# A nanobody against a polyketide cyclase

The target is a polyketide cyclase from Gammaproteobacteria.

Target sequence: MEFNEKIVIKALPENIYPFYSQVSEWKNWDPDVVYSSIEGDFTQGATGTLKPQKGPEAKIVFTEVTHNKSFTTITKLPFCTITFVHLLEQVGADTEVTHAVNFTGFLSPLFGQLIGKQIKRTLPNTMQGLKKAVEMYNDEQAA

Starting nanobody, numbered sequentially along the chain: DVQLQASGGGSVQAGGSLRLSCVASQNLSDLKVLGWYRQVPGSQRERVALIYFKISDYAGSVEGRFTISRDNAKNSIYLQMNNLKPEDSAVYYCRARDDDGYWGQGTQVTVSS

The predicted pose of the binder on its target:
């Protein structure tokens, strides 16, 4: 199971990226996050936790972090891996933001039905939350 | 309706320091963007510093000299101003924003050479 959401945010990638790198603050813009944390720096190989509104606290591993451009996390479940890709692509003065979700492994059809449908329902709200937070902050910077 | 009360302005010699305070009438955690702006007579208000939880930003002219902070327990926003210059003289206003924007009263900062 794979799906994504895209949104255009009226900001440059360097103005969006701090909202990703401050992992403990994700709850302030992502309505699906109750709390989140990272051990150490926002870099490849870091580990952390995330508690969604629905479901148990999950361990996350940052498998890719590229400054002002992207980061990727994985969560391992029994016989299933969930991959979350976050990509910033500059388009003029704006950024096209992509959040992509992919389920892999033997039990990915099961977890796709149990968890993936819920994530797919909430992902647009995550995108709108990021857009509102970034654009509100960016509007104040331009003043 | 959010009330913001700014204080801590005054006169200081160049190279000196001041700390501005702004007390909010409601919990700061309910306000998304907090900041300090300044205005000289005949000019528009200009951004000095912003903070969104742990993300902060400064005007280039004050970066490295000024620090914005928040204290949720005291419902207060601060601006620590170090190494003050005559061009920092202005009326300083605190601002808070959720969906709506709110301004505090101004506090005068005067830096003499």
């Amino acid at each position: 199971m794979e799906f994504n959401e895209k949104i255009v945010i009226k900001a440059l990638p360097e103005n969006i990226y701090p909202f990703y790198s401050q992992v403990s603050e994700w709850k302030n813009w992502d309505p699906d996050v109750v709390y989140s944390s990272i051990e150490g720096d926002f870099t490849q190989g870091a580990t952390g936790t995330l508690k969604p509104q629905k479901g148990p606290e999950a361990k996350i591993v940052f498998t890719e972090v590229t400054h002002n451009k992207s980061f990727t996390t994985i969560t391992k479940l029994p016989f299933c891996t969930i991959t979350f890709v976050h990509l910033l692509e500059q388009v003029g003065a704006d950024t096209e933001v992509t959040h992509a979700v992919n389920f892999t492994g033997f039990l990915s059809p099961l977890f796709g039905q149990l968890i993936g449908k819920q994530i797919k329902r909430t992902l647009p709200n995550t995108m709108q939350g990021l857009k509102k937070a970034v654009e509100m902050y960016n509007d104040e910077q331009a003043a | 309706d959010v009330q913001l009360q700014a204080s801590g302005g005054g006169s200081v010699q160049a190279g000196g320091s001041l700390r501005l305070s702004c007390v909010a009438s409601q919990n700061l955690s309910d306000l998304k963007v907090l900041g300090w702006y300044r205005q000289v007579p005949g000019s528009q208000r200009e951004r000095v510093a912003l903070i969104y939880f742990k993300i902060s930003d400064y005007a280039g002219s004050v970066e490295g000299r000024f620090t914005i902070s928040r204290d949720n327990a005291k419902n207060s926003i601060y601006l620590q101003m170090n190494n003050l210059k005559p061009e920092d003289s202005a009326v300083y206003y605190c601002r808070a924003r959720d969906d709506d924007g709110y301004w505090g009263q101004g506090t005068q900062v005067t830096v003499s050479s």

All structures and binding outcomes here were predicted by computation, and none was measured.

## The CDR2 face

The first variant changed binder Lys54 to His, and the predicted effect was strongly negative. Lys54 had rested against target Glu25 and formed a salt bridge with it. Histidine is shorter and mostly uncharged, so it probably could not sustain that pairing, though the variant gave no reliable pose to inspect.

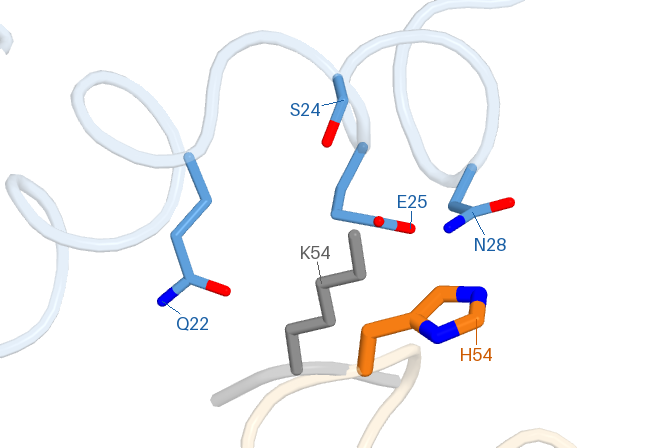
Binder Lys54 to His near target Glu25 and Asn28, with the old side chain gray, the new one orange and target residues blue. The close-ups each come from a single predicted structure, whose polar contacts are dashed; the text follows the consensus of the predictions, so the two can differ.

Swapping binder Ser56 to Trp was predicted to be damaging. The serine had only grazed target Tyr137, and the variant's placement was uncertain. A bulky indole may have crowded this edge of the interface or disturbed CDR2.

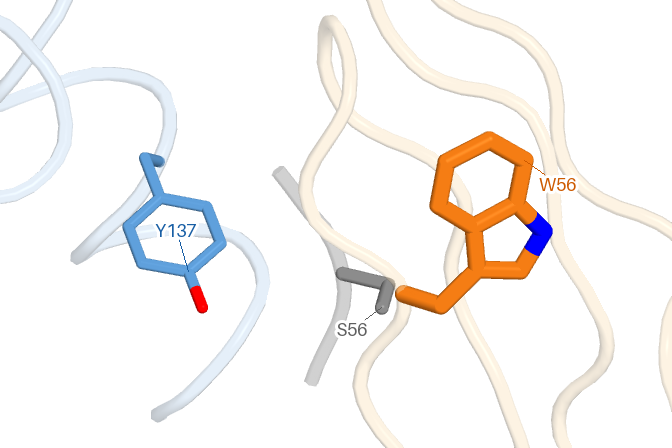
Binder Ser56 to Trp beside target Tyr137.

Binder Leu50 to Arg was predicted to be tolerated, with little net change. Leucine had lain against target Tyr137, Glu140 and Gln141. Arginine still touched Tyr137, hydrogen-bonded to its backbone and formed a salt bridge with Glu140. Binder Arg47 also paired with Glu140, but it and binder Tyr37 lost their hydrogen bonds to the target backbone. Gains and losses apparently cancelled, and the starting design remained the incumbent, the best so far.

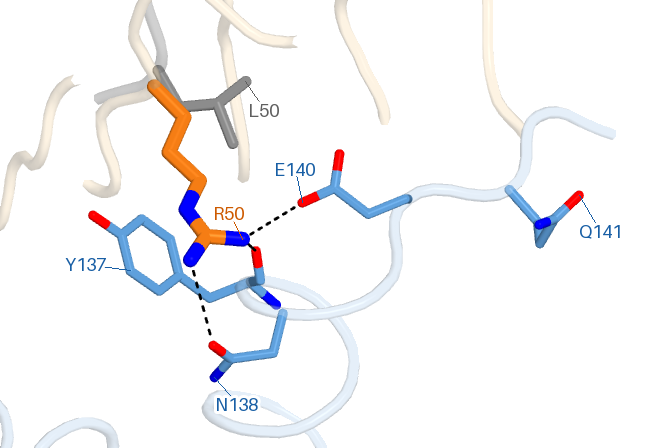
Binder Leu50 to Arg among target Tyr137, Glu140 and Gln141.

Together, binder Ile51 to Met, Phe53 to Ser and Arg97 to Leu had a neutral predicted effect and were not kept. Position 51 only brushed target Tyr137 in either form. Ser53 replaced the ring's contact with target Asn28 by a hydrogen bond and also touched Glu25. Leu97 stayed against target Met136 and Glu140 without arginine's salt bridge, suggesting that this charge was dispensable, at least in this combination.

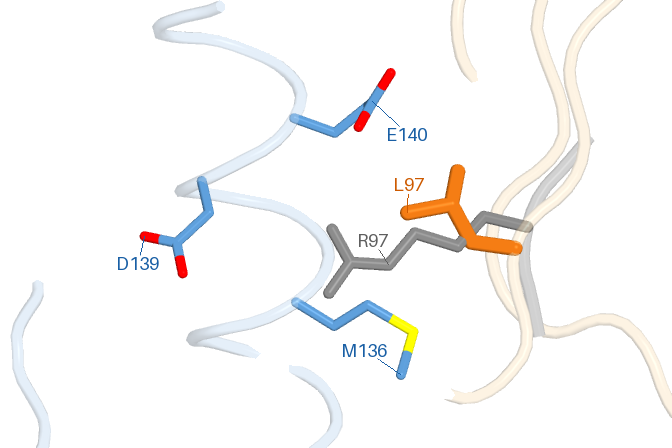
Binder Arg97 to Leu near target Met136, Asp139 and Glu140.

## Around target Phe19, Tyr137 and Glu140

The next variant combined binder Val33 to Pro, Phe53 to Trp and Arg95 to Gly, and was predicted to be severely damaging. Val33 had contacted target Met136, Tyr137 and Glu140, Phe53 had touched Asn28, and Arg95 had formed a salt bridge with Glu140. No dependable pose emerged. Proline's backbone constraint, tryptophan's bulk or the missing charge could each have contributed.

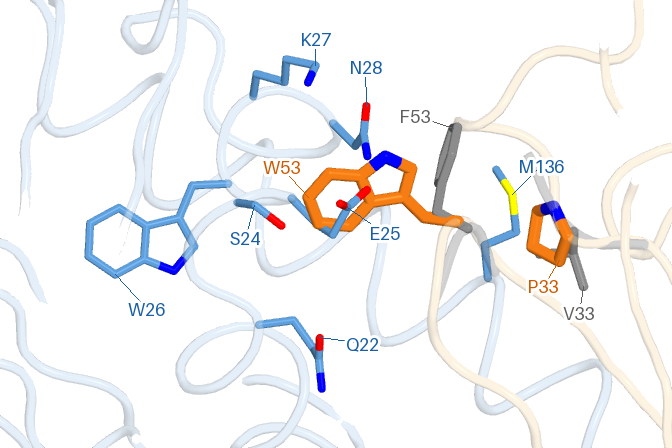
Binder Phe53 to Trp and Val33 to Pro, overlaid on the earlier design's pose, with target Glu25, Asn28 and Met136.

For binder Leu31 to Phe, Tyr52 to His and Ser56 to Thr, the predicted effect was strongly negative. Leu31 had made no lasting target contact and Ser56 very little, whereas Tyr52 had nestled against target Phe19, Ala133 and Tyr137 and hydrogen-bonded to the backbone of Asn28. Polar histidine may have suited that largely hydrophobic patch poorly, but the variant could not be placed with confidence.

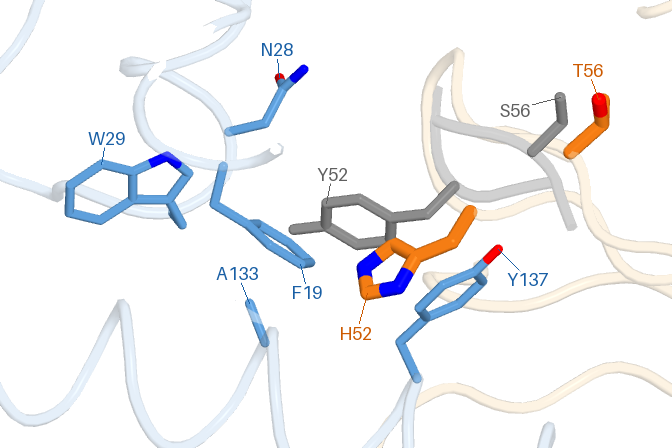
Binder Tyr52 to His and Ser56 to Thr near target Phe19, Asn28, Ala133 and Tyr137.

Pairing binder Tyr52 to His with Ser56 to His was predicted to be highly damaging, and the binding mode was unresolved. The shared His52 again cast suspicion on a polar ring beside target Phe19 and Tyr137. However, both variants also enlarged position 56, where a swap alone had already been unfavorable.

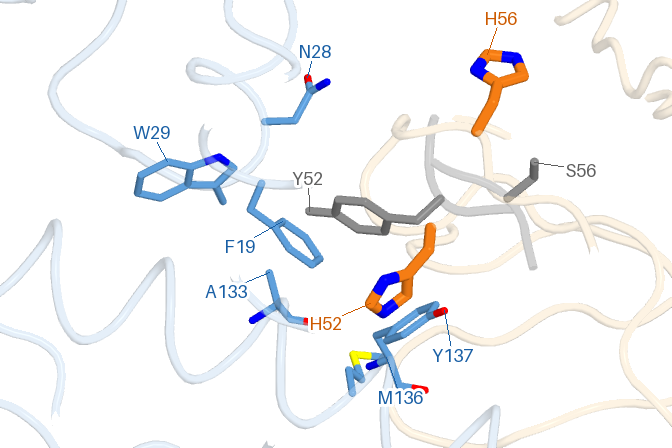
Binder Tyr52 to His and Ser56 to His near target Phe19, Ala133 and Tyr137.

Binder Tyr52 to Leu with Arg95 to Lys had a negative predicted effect. These swaps preserved hydrophobicity and charge respectively, yet yielded no trustworthy pose. Branched leucine may have fitted the target's Phe19 patch badly, or lysine may have failed to reproduce arginine's pairing with target Glu140.

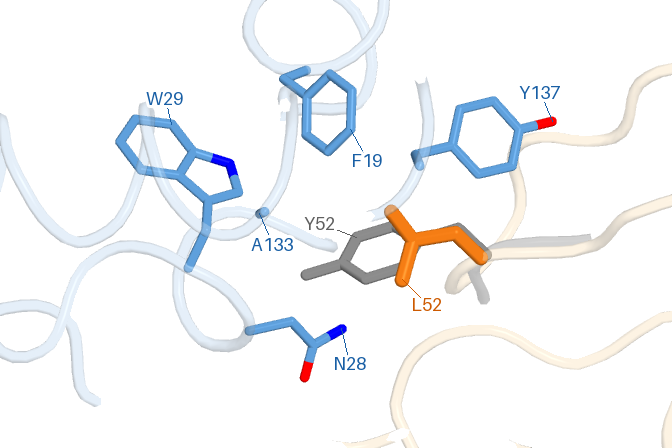
Binder Tyr52 to Leu near target Phe19, Asn28, Ala133 and Tyr137.

## CDR2 side chains and their neighbors

Changing binder Ile55 to Leu was predicted to be advantageous. Leucine kept isoleucine's contacts with target Pro18, Phe19 and Tyr137 and also reached Gln22, a loop residue. The two side chains are isomers, so moving the branch farther from the backbone probably gave a better fit to this surface. The variant became the incumbent.

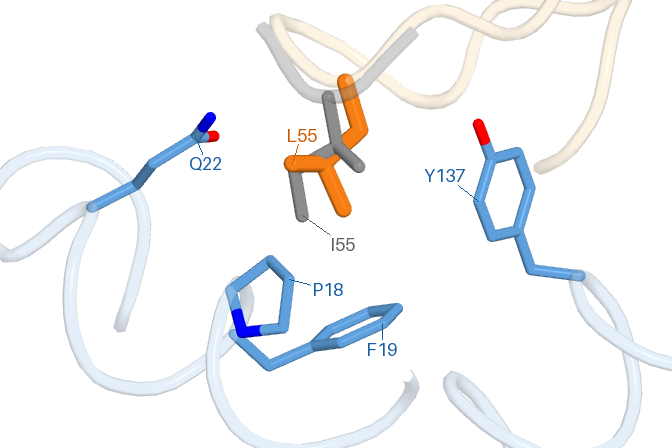
Binder Ile55 to Leu among target Pro18, Phe19, Gln22 and Tyr137.

On that background, binder Lys32 to Asp, Tyr52 to Met and Asp57 to Asn had a positive predicted effect. Position 32 touched target Met136 despite the charge reversal. Met52 retained the contacts with target Phe19, Ala133 and Tyr137 while giving up the hydrogen bond to Asn28, so neither a ring nor a hydroxyl was essential there. Asn57 hydrogen-bonded to target Tyr137 and lay against Gln141, the aspartate's former hydrogen-bond partner. Binder Phe53 also gained contact with target Phe19. Flexible methionine may have let the patch settle more closely, but no swap could be credited alone. All three entered the incumbent.

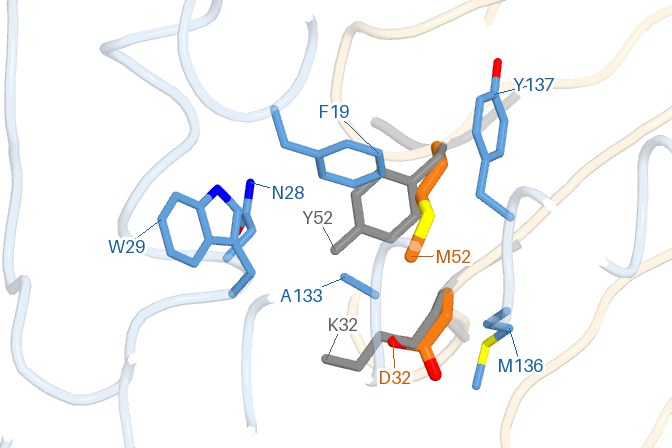
Binder Tyr52 to Met and Lys32 to Asp with target Phe19, Ala133, Met136 and Tyr137.

A strongly negative effect was predicted for binder Ser56 to Leu with Arg97 to Phe. Ser56 had skimmed target Tyr137, while Arg97 had contacted Met136 and paired with Glu140. The variant's pose was unreliable. Since Leu97 had been tolerated earlier, added bulk at either position seemed a likelier cause than lost charge alone.

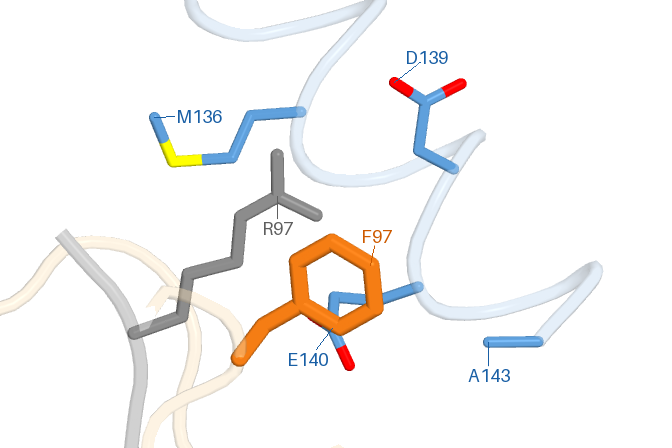
Binder Arg97 to Phe, overlaid on the earlier design's pose, near target Met136, Asp139 and Glu140.

Binder Phe53 to Arg, on its own, was predicted to be very damaging. In the incumbent, the ring sat against target Phe19, Glu25, Asn28 and Ala133. Despite the nearby glutamate, arginine produced no credible pose. Small, polar serine had been accepted in an earlier combination, so the trouble was perhaps a long, charged side chain beside hydrophobic residues.

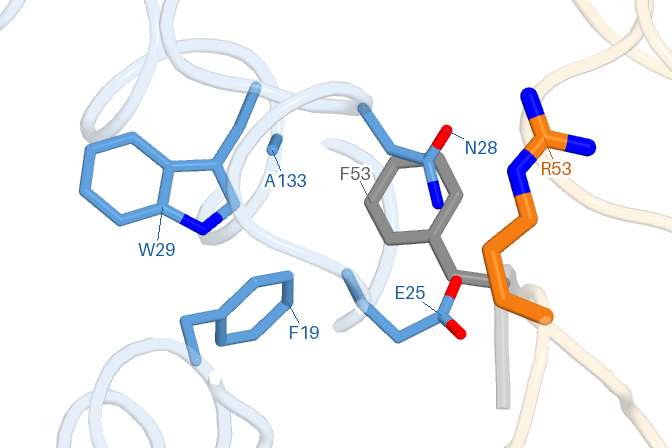
Binder Phe53 to Arg near target Phe19, Glu25, Asn28 and Ala133.

With binder Leu55 to Arg and Asn57 to His, the predicted effect was sharply negative. Leu55 had covered target Pro18, Phe19, Gln22 and Tyr137, and Asn57 had hydrogen-bonded to Tyr137. No new contacts could be established. A charge on that mostly nonpolar surface was a plausible liability, as was replacing the amide with a ring.

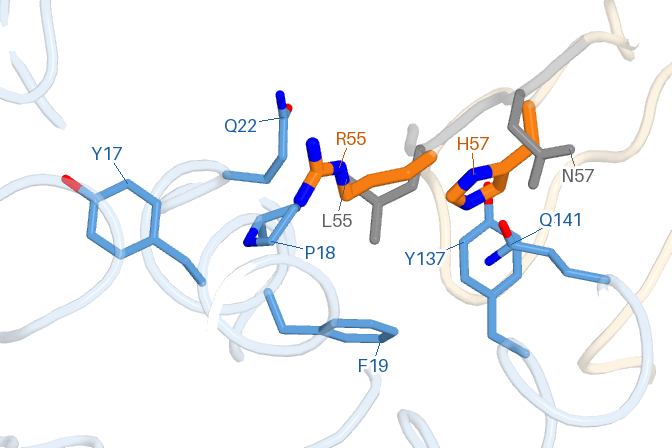
Binder Leu55 to Arg and Asn57 to His, overlaid on the earlier design's pose, with target Pro18, Phe19, Tyr137 and Gln141.

## The helix bearing target Met136 and the adjoining patch

Binder Val33 to Ile with Leu50 to Phe was predicted to be highly advantageous. In the incumbent, Leu50 had touched target Glu140 and Gln141, and phenylalanine extended this contact to Tyr137. Ile33 kept valine's contacts with target Met136 and Glu140 but no longer met Tyr137. Binder Tyr37 also came to rest against Glu140, and binder Met52 against Met136. The larger pair probably filled the space along the helix more completely, and both swaps were carried forward.

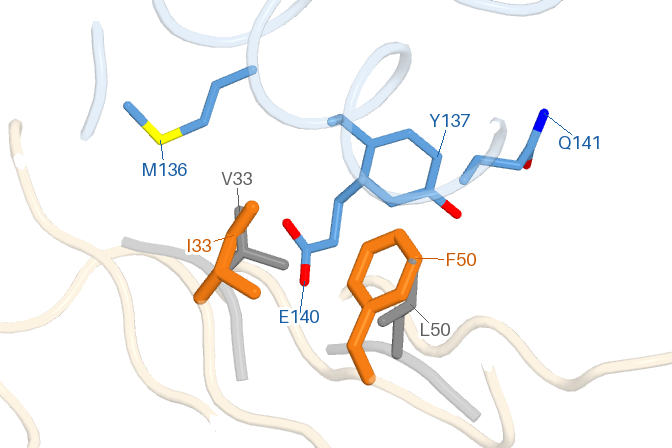
Binder Leu50 to Phe and Val33 to Ile against target Met136, Tyr137, Glu140 and Gln141.

Changing binder Ile33 to Met and Phe50 to Trp had a large negative predicted effect. The incumbent's pair had spanned target Met136, Tyr137, Glu140 and Gln141, whereas the variant found no convincing pose. Longer methionine and broader tryptophan may together have overfilled the space.

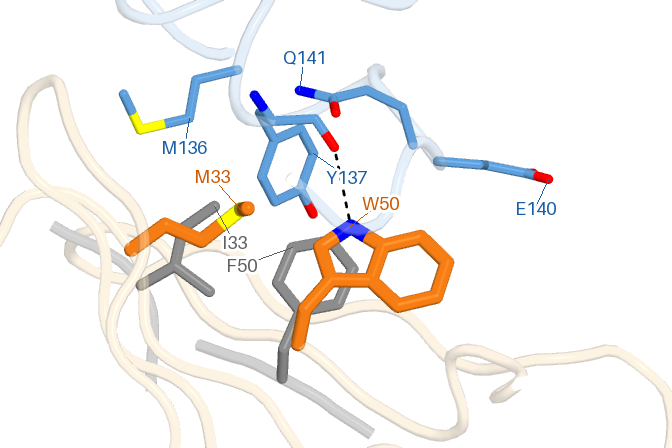
Binder Phe50 to Trp and Ile33 to Met near target Met136, Tyr137, Glu140 and Gln141.

The combination of binder Phe53 to His, Leu55 to Phe and Arg95 to Ala was predicted to be severely damaging. It altered both side chains flanking Lys54, each of which had touched target Phe19, and removed a salt bridge to target Glu140. With the pose uncertain, their contributions could not be separated.

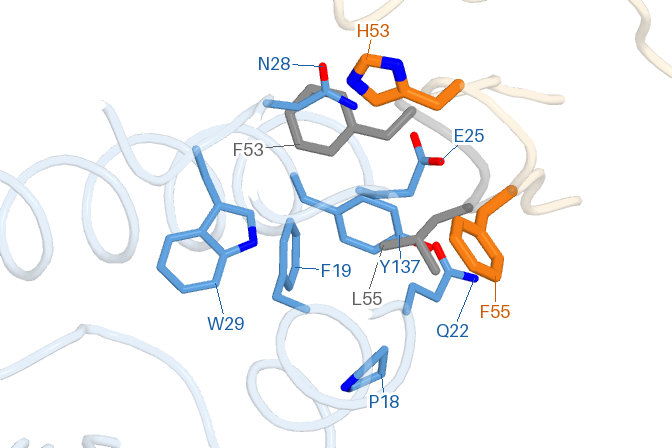
Binder Leu55 to Phe and Phe53 to His, overlaid on the earlier design's pose, with target Pro18, Phe19, Asn28 and Tyr137.

## The resulting interface

The best design carried binder Lys32 to Asp, Val33 to Ile, Leu50 to Phe, Tyr52 to Met, Ile55 to Leu and Asp57 to Asn. Its predicted binding was far better than the starting design's, and its interface was modelled with confidence.

Final nanobody: DVQLQASGGGSVQAGGSLRLSCVASQNLSDLDILGWYRQVPGSQRERVAFIMFKLSNYAGSVEGRFTISRDNAKNSIYLQMNNLKPEDSAVYYCRARDDDGYWGQGTQVTVSS

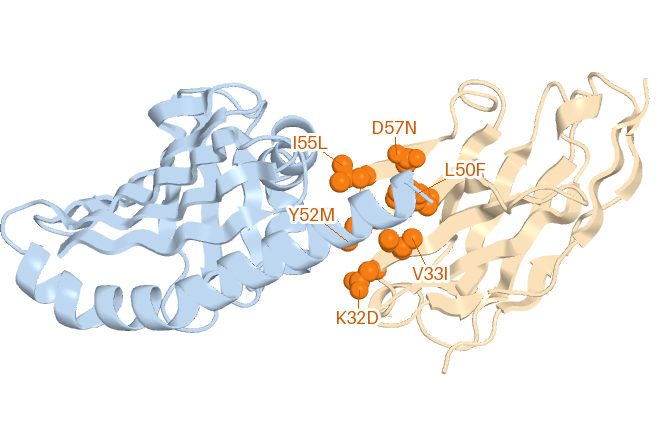
The final complex, with the target pale blue, the binder pale orange and side chains that differ from the start as orange spheres.

The predictions favored closely fitted hydrophobic side chains on the target's helices: binder Leu55, Met52 and Phe53 around target Phe19, and binder Ile33 and Phe50 along target Met136 to Gln141. Only the advantage of Leu55 was isolated.

Around this core, the models favored a lysine at binder position 54 for target Glu25. Binder Tyr37, Arg47 and Asn57 supplied hydrogen bonds to the stretch from target Tyr137 to Gln141, while binder Arg95 and Arg97 paired with target Glu140 and binder Asp99 with target Lys132. Every variant lacking Arg95 fared worse, though each carried other swaps, whereas Arg97 appeared replaceable by leucine.

The predictions argued against binder His54, Arg53 and Trp56 and, less directly, against any enlargement of Ser56, histidine or leucine at 52, arginine or phenylalanine at 55, and Met33 combined with Trp50.